# Mutating a minibinder against a ferredoxin-type domain

The surface covered by this binder was a largely hydrophobic patch of helices and cysteine-bearing loops on a 4Fe-4S ferredoxin-type domain-containing protein from a Dehalococcoidia bacterium.

Target sequence: MSKDSVKSRHFQVNVIAERCKGCSFCIEFCPQHIIRESSEINSKGYHIVVVDDNDKCNGCDICSMICPDFAISVVSIEEKTKEGVEIGHV

Starting binder, 87 residues: MSIYEAADMLEEVADKLEGEKLEDLKAVMKNQARNLKEKYDSERDKLKLIAKTLKRVTDKILKENGDNEDLEKSKDVLDKIIDIIES

The target presented Phe25, Phe29, Ile62, Met65 and Ile66, bordered by Glu28 and the loop around Pro68. The binder lay against them with its second and third helices. Every structure and outcome here came from prediction, and none from experiment. All mutations were made in the binder, each time on the running best.

## Mutant 1

With asparagine 35 to leucine and leucine 49 to isoleucine, the binder was predicted to bind less tightly than the running best. Asn35, in helix 2, had hydrogen-bonded to the target's Met65 backbone, which a leucine side chain cannot do. Leu49, in helix 3, had rested on the target's Ile62. The mutant had no reliable pose to show which change mattered.

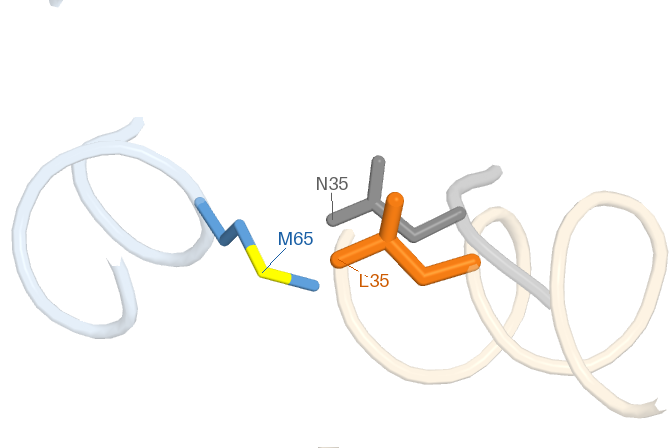
Asparagine 35 to leucine beside target Met65, with the old side chain gray, the new one orange and target residues blue. Only one of the repeated predictions is pictured each time, with dashes for its possible hydrogen bonds; the text goes by what most predictions agree on, which may be fewer bonds.

## Mutant 2

For the binder carrying isoleucine 50 to leucine, predicted association was strongly disfavored. Ile50, in helix 3, had sat among the target's Phe29, Ile62, Met65 and Ile66, and the mutant could not be placed with confidence. Leucine merely moves a branch, so shape probably mattered here beyond hydrophobicity.

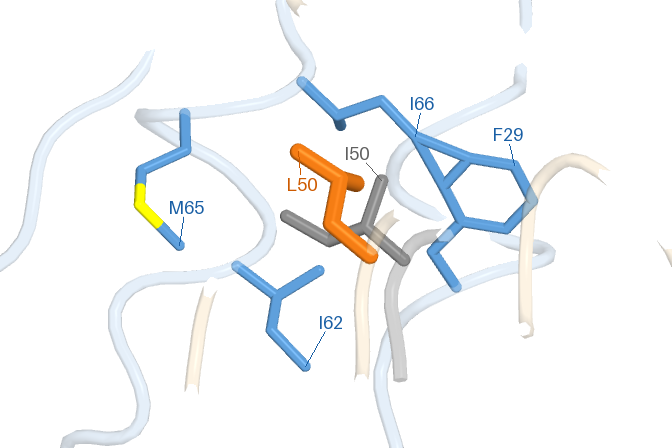
Isoleucine 50 to leucine among target Phe29, Ile62, Met65 and Ile66.

## Mutant 3

Aspartate 24 to glycine and threonine 53 to valine were evaluated together, and the prediction was strongly unfavorable. Asp24, in helix 2, had lain against the target's Cys23 and Phe25, and Thr53, in helix 3, against its Phe29. Losing either a whole side chain or a hydroxyl might explain why no convincing complex emerged.

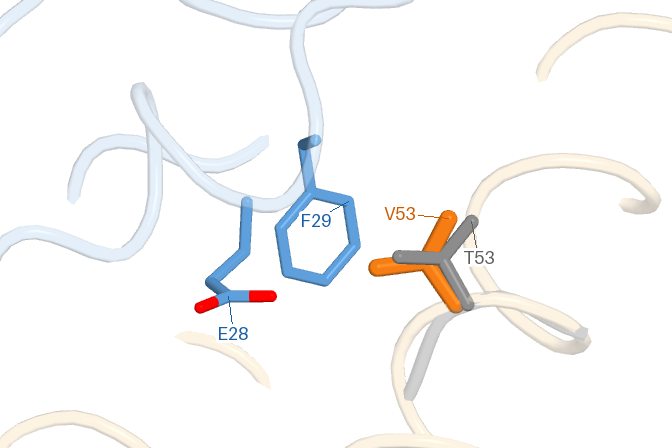
Threonine 53 to valine, overlaid on the earlier pose, near target Glu28 and Phe29.

## Mutant 4

With asparagine 31 to histidine and leucine 47 to threonine, affinity was estimated to be far lower. From helix 2, Asn31 had hydrogen-bonded to the target backbone at Ile66 and Cys67, while Leu47, in helix 3, had covered its Met65. The new pose was uncertain. Histidine may have missed those bonds, or threonine offered too little nonpolar surface.

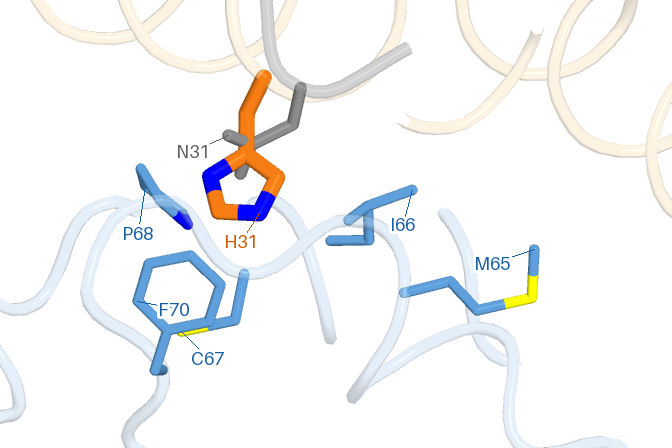
Asparagine 31 to histidine, overlaid on the earlier pose, near target Ile66 and Cys67.

## Mutant 5

The form with leucine 47 to glycine and leucine 54 to methionine performed far worse in prediction. These helix 3 leucines had met the target's Met65 and Phe29, respectively, and no dependable pose remained. Glycine removes packing and tends to loosen helices, but the methionine could also have contributed.

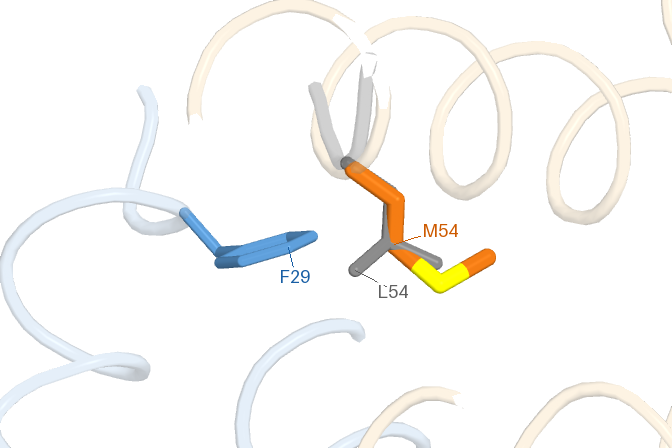
Leucine 54 to methionine, overlaid on the earlier pose, beside target Phe29.

## Mutant 6

The mutant with isoleucine 50 to phenylalanine and lysine 60 to valine lost heavily on predicted affinity. Its placement was unresolved. A rigid ring may have crowded the hydrophobic site Ile50 had filled, and valine could not keep the salt bridge from Lys60, in helix 3, to the target's Glu28.

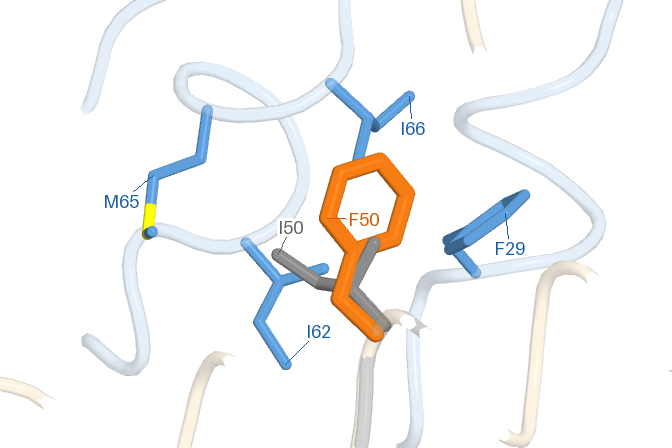
Isoleucine 50 to phenylalanine, overlaid on the earlier pose, among target Phe29, Ile62, Met65 and Ile66.

## Mutant 7

With leucine 47 to phenylalanine and lysine 60 to arginine, the binder was predicted to bind about as tightly as the running best. Phe47 still covered the target's Met65, and Arg60 still paired with its Glu28. The binder's Asn31 lost its backbone hydrogen bonds, while its Gln32 gained one to target Met65 and touched Ile66, perhaps an even trade. Neither mutation was kept.

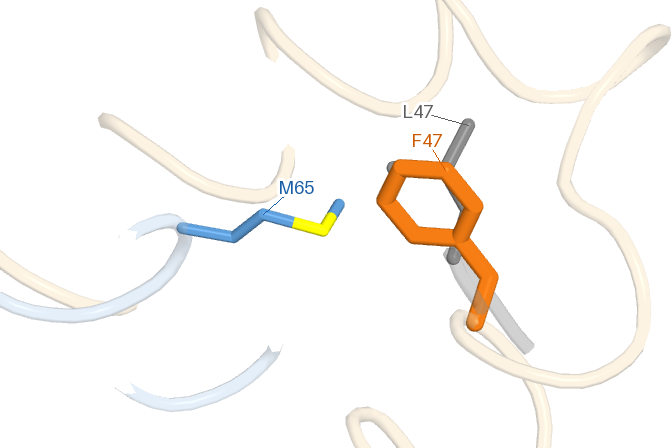
Leucine 47 to phenylalanine beside target Met65.

## Mutant 8

For the binder carrying glutamine 32 to isoleucine and leucine 49 to isoleucine, predicted association was favored, making it the running best. Gln32, in helix 2, had made no steady contact, whereas Ile32 reached the target's Phe29 and Ile66, although the binder's Val28 let go of Ile66. Position 49 stayed on target Ile62. The new hydrophobic packing was the likelier cause, though it was not tested alone.

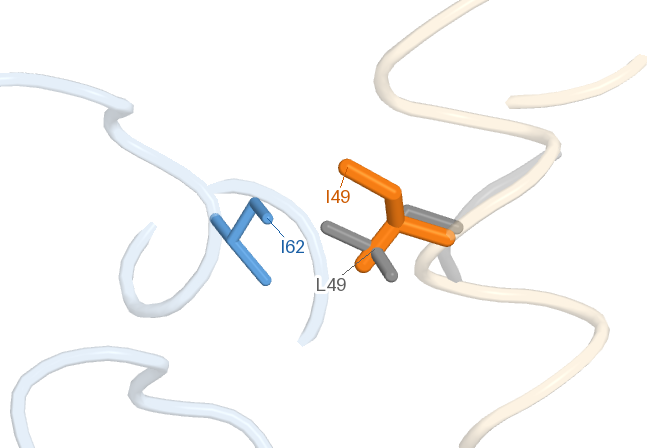
Leucine 49 to isoleucine beside target Ile62.

## Mutant 9

Leucine 25 to threonine and glutamate 43 to arginine were evaluated together, and the computed verdict was strongly unfavorable. Leu25, in helix 2, had leaned on the target's Phe25, while Glu43, in a loop, had only grazed its Met65. Threonine may have covered the ring poorly, but without a trustworthy pose the charge reversal remained suspect too.

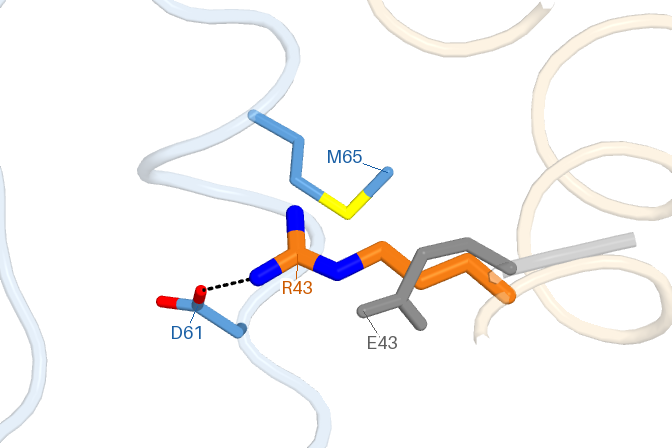
Glutamate 43 to arginine near target Asp61 and Met65.

## Mutant 10

With isoleucine 32 to glutamine and valine 57 to isoleucine, estimated affinity was lower. In helix 3, Ile57 added the target's Phe29 to valine's contacts with Phe25 and Glu28. The restored Gln32, however, gave up the packing against target Phe29 and Ile66, which again suggested that a nonpolar side chain suited position 32.

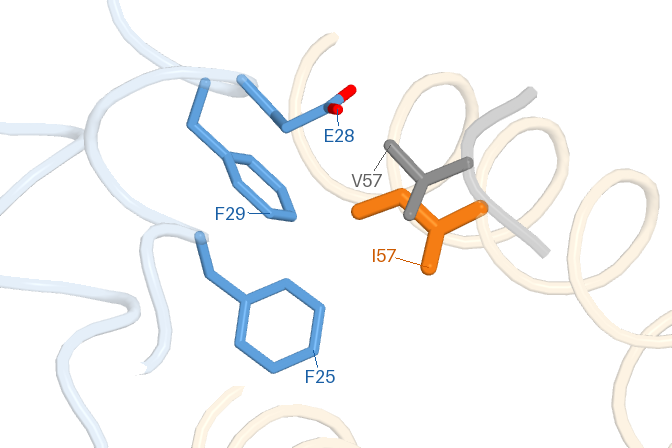
Valine 57 to isoleucine near target Phe25, Glu28 and Phe29.

## Mutant 11

The isoleucine 50 to tyrosine form performed far worse in prediction. No credible arrangement with the target was found. A bulky ring with a polar hydroxyl was probably hard to accommodate between the target's Phe29, Ile62, Met65 and Ile66.

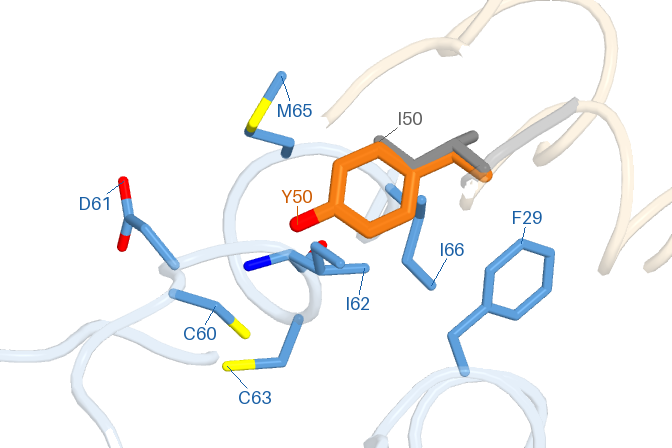
Isoleucine 50 to tyrosine, overlaid on the earlier pose, among target residues including Phe29, Ile62, Met65 and Ile66.

## Mutant 12

The isoleucine 50 to methionine mutant won on predicted affinity and became the running best. Met50 kept the target's Ile62 and Met65 but left Phe29 and Ile66, which the binder's Val28 picked up. Hydrogen bonds to the target's Met65 backbone disappeared, and the binder's Asp24 neared the like-charged target Asp69. These contacts did not explain the gain. Perhaps an unbranched, flexible chain settled where leucine and the aromatics could not.

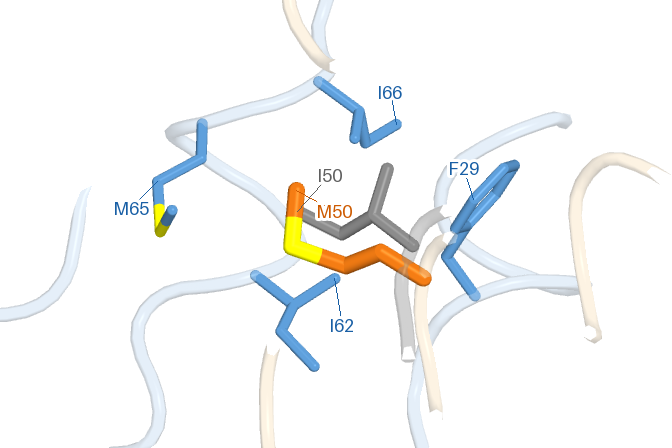
Isoleucine 50 to methionine among target Phe29, Ile62, Met65 and Ile66.

## Mutant 13

With valine 28 to tyrosine and asparagine 35 to valine, the binder was predicted to bind far less tightly. Val28, in helix 2, had nestled against the target's Phe25, Phe29, Ile66 and Pro68, and tyrosine added Cys23 and Cys67. Val35 only brushed target Met65, where asparagine had packed. Crowding at 28 or lost packing at 35 may have outweighed the wider contact.

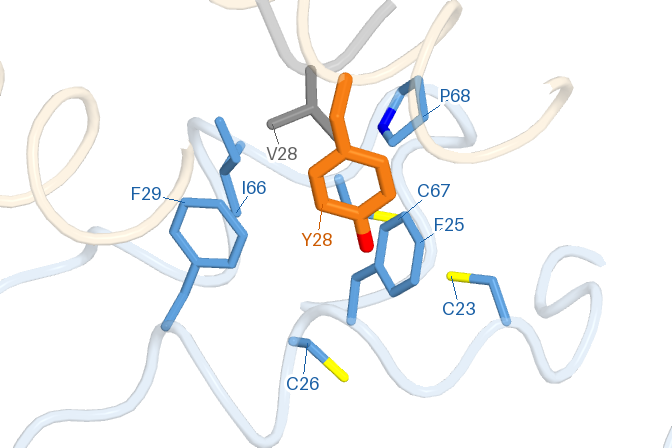
Valine 28 to tyrosine among target residues including Phe25, Phe29, Ile66 and Pro68.

## Mutant 14

For the binder carrying aspartate 24 to glutamine, predicted association was strongly disfavored. This was surprising, since glutamine stayed on the target's Cys23 and Phe25 and removed the like-charge approach to Asp69. The binder's Val28 and Ile61 slipped off target Ile66 and Phe25, respectively, but that hardly explained so large a drop.

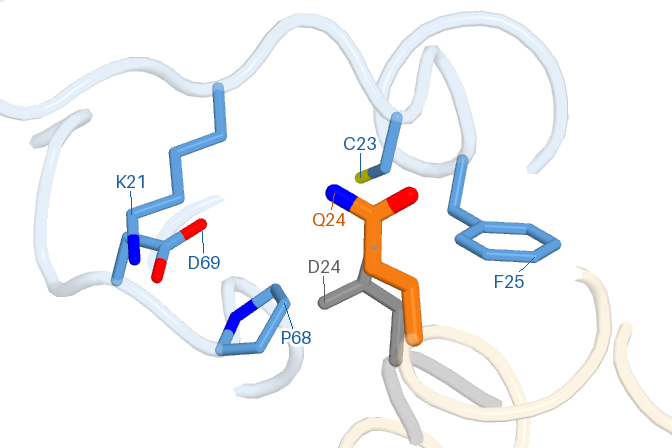
Aspartate 24 to glutamine near target Cys23, Phe25 and Asp69.

## Mutant 15

Alanine 27 to glycine and lysine 46 to proline were evaluated together, and the prediction was favorable, giving a new running best. In helix 2, Gly27 retained little of alanine's contact with the target's Pro68. Pro46 stayed on target Ile62 but lost lysine's hydrogen bond to the Cys60 backbone. Meanwhile the binder's Met50 reached target Phe29 and Ile66, suggesting a snugger central fit. Proline is often tolerated this early in a helix, but neither mutation could be credited alone.

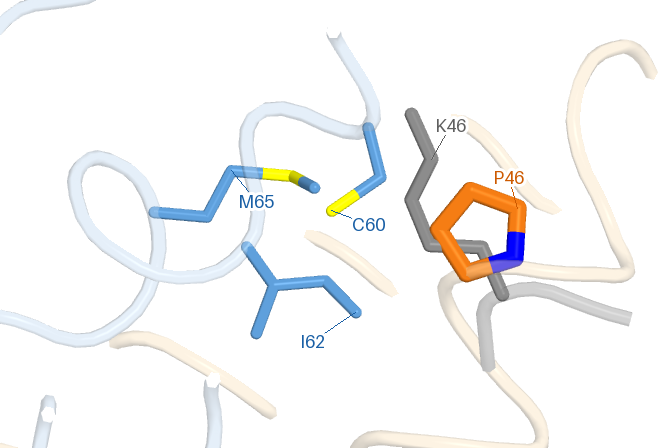
Lysine 46 to proline near target Cys60, Ile62 and Met65.

## Mutant 16

The asparagine 31 to valine mutant's affinity was estimated to be far lower. Valine has no side-chain amide to bond with the target backbone at Ile66 and Cys67, and no well-defined complex was obtained. Those bonds probably helped position helix 2, although mutant 7 had managed with a neighboring bond instead.

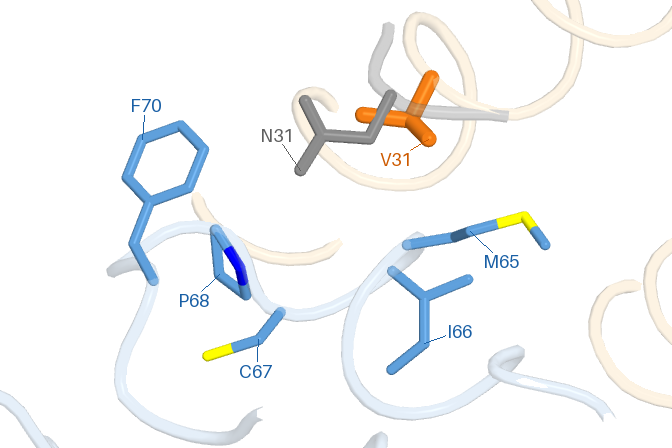
Asparagine 31 to valine near target Ile66, Cys67 and Pro68.

## Mutant 17

The form with glycine 27 to asparagine and leucine 54 to valine performed far worse in prediction. Its pose was doubtful. Asparagine may have crowded the target's Pro68, which glycine had just skimmed, or valine may have fallen short of target Phe29, which leucine had reached.

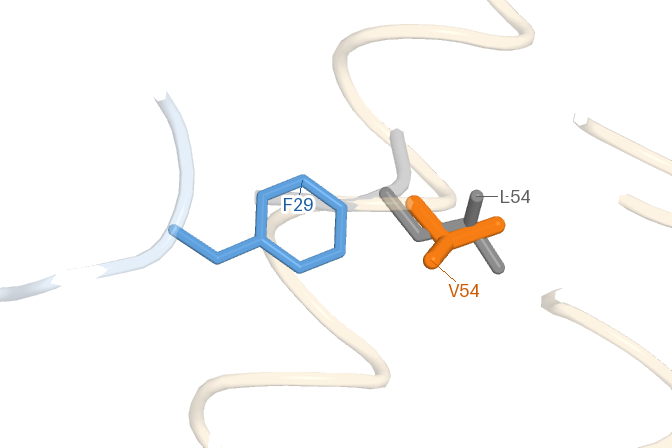
Leucine 54 to valine beside target Phe29.

## Mutant 18

The mutant with valine 28 to tryptophan and threonine 53 to isoleucine lost heavily on predicted affinity. It found no reliable seat on the target. Tryptophan was plausibly too large for valine's niche, while isoleucine removed a hydroxyl where Thr53 had touched the target's Glu28 and Phe29. Either could have been responsible.

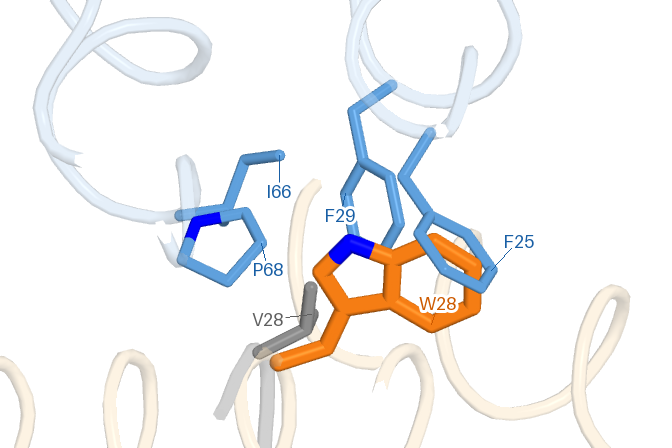
Valine 28 to tryptophan, overlaid on the earlier pose, among target Phe25, Phe29, Ile66 and Pro68.

## Mutant 19

With leucine 25 to phenylalanine and lysine 39 to arginine, the binder was predicted to bind about as tightly as the running best. The new ring lay on the target's Phe25, as leucine had. Arg39, in helix 2, stayed on target Met65 and added a salt bridge to Asp61. Lost packing by the binder's Asp24 and Thr53 may have offset this, and neither mutation was kept.

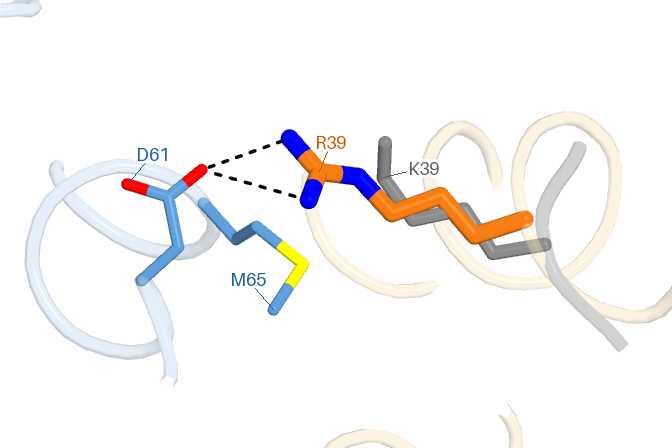
Lysine 39 to arginine near target Asp61 and Met65.

## What the predictions favored

The best design was mutant 15, predicted to bind far better than the start, with a confidently modelled interface. It carried Gly27, Ile32, Pro46, Ile49 and Met50.

Final sequence: MSIYEAADMLEEVADKLEGEKLEDLKGVMKNIARNLKEKYDSERDPLKIMAKTLKRVTDKILKENGDNEDLEKSKDVLDKIIDIIES

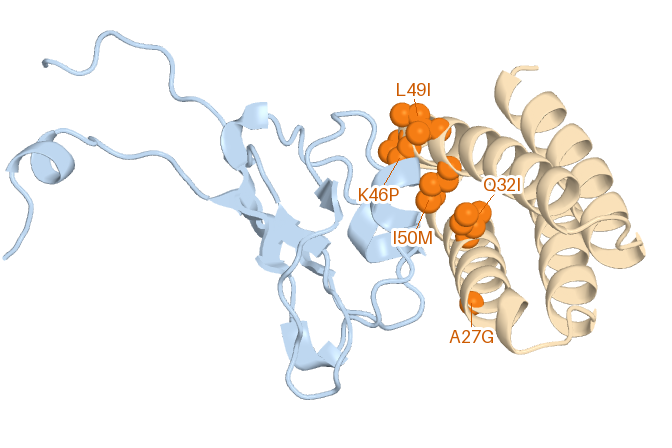
The final complex, with the target pale blue, the binder pale orange and side chains that differ from the start as orange spheres.

The predictions favored well-fitted nonpolar side chains over the target's Phe25, Phe29, Ile62, Met65 and Ile66. On the binder, that meant methionine at 50, isoleucine at 32 and a compact valine at 28, supported by Leu25, Ile49, Leu54 and Val57. Around that core they favored Asn31 bonding to the target backbone, Asp24 despite its acidic neighbor, and a positive charge at 60 facing the target's Glu28.

The clearest things to avoid, each tested alone, were leucine or tyrosine at 50, valine at 31 and glutamine at 24. Paired mutations also argued, less firmly, against aromatics at 28 and against shrinking positions 25, 47 or 54. On this surface, the fit of a side chain appeared to matter more to predicted affinity than how many residues it touched.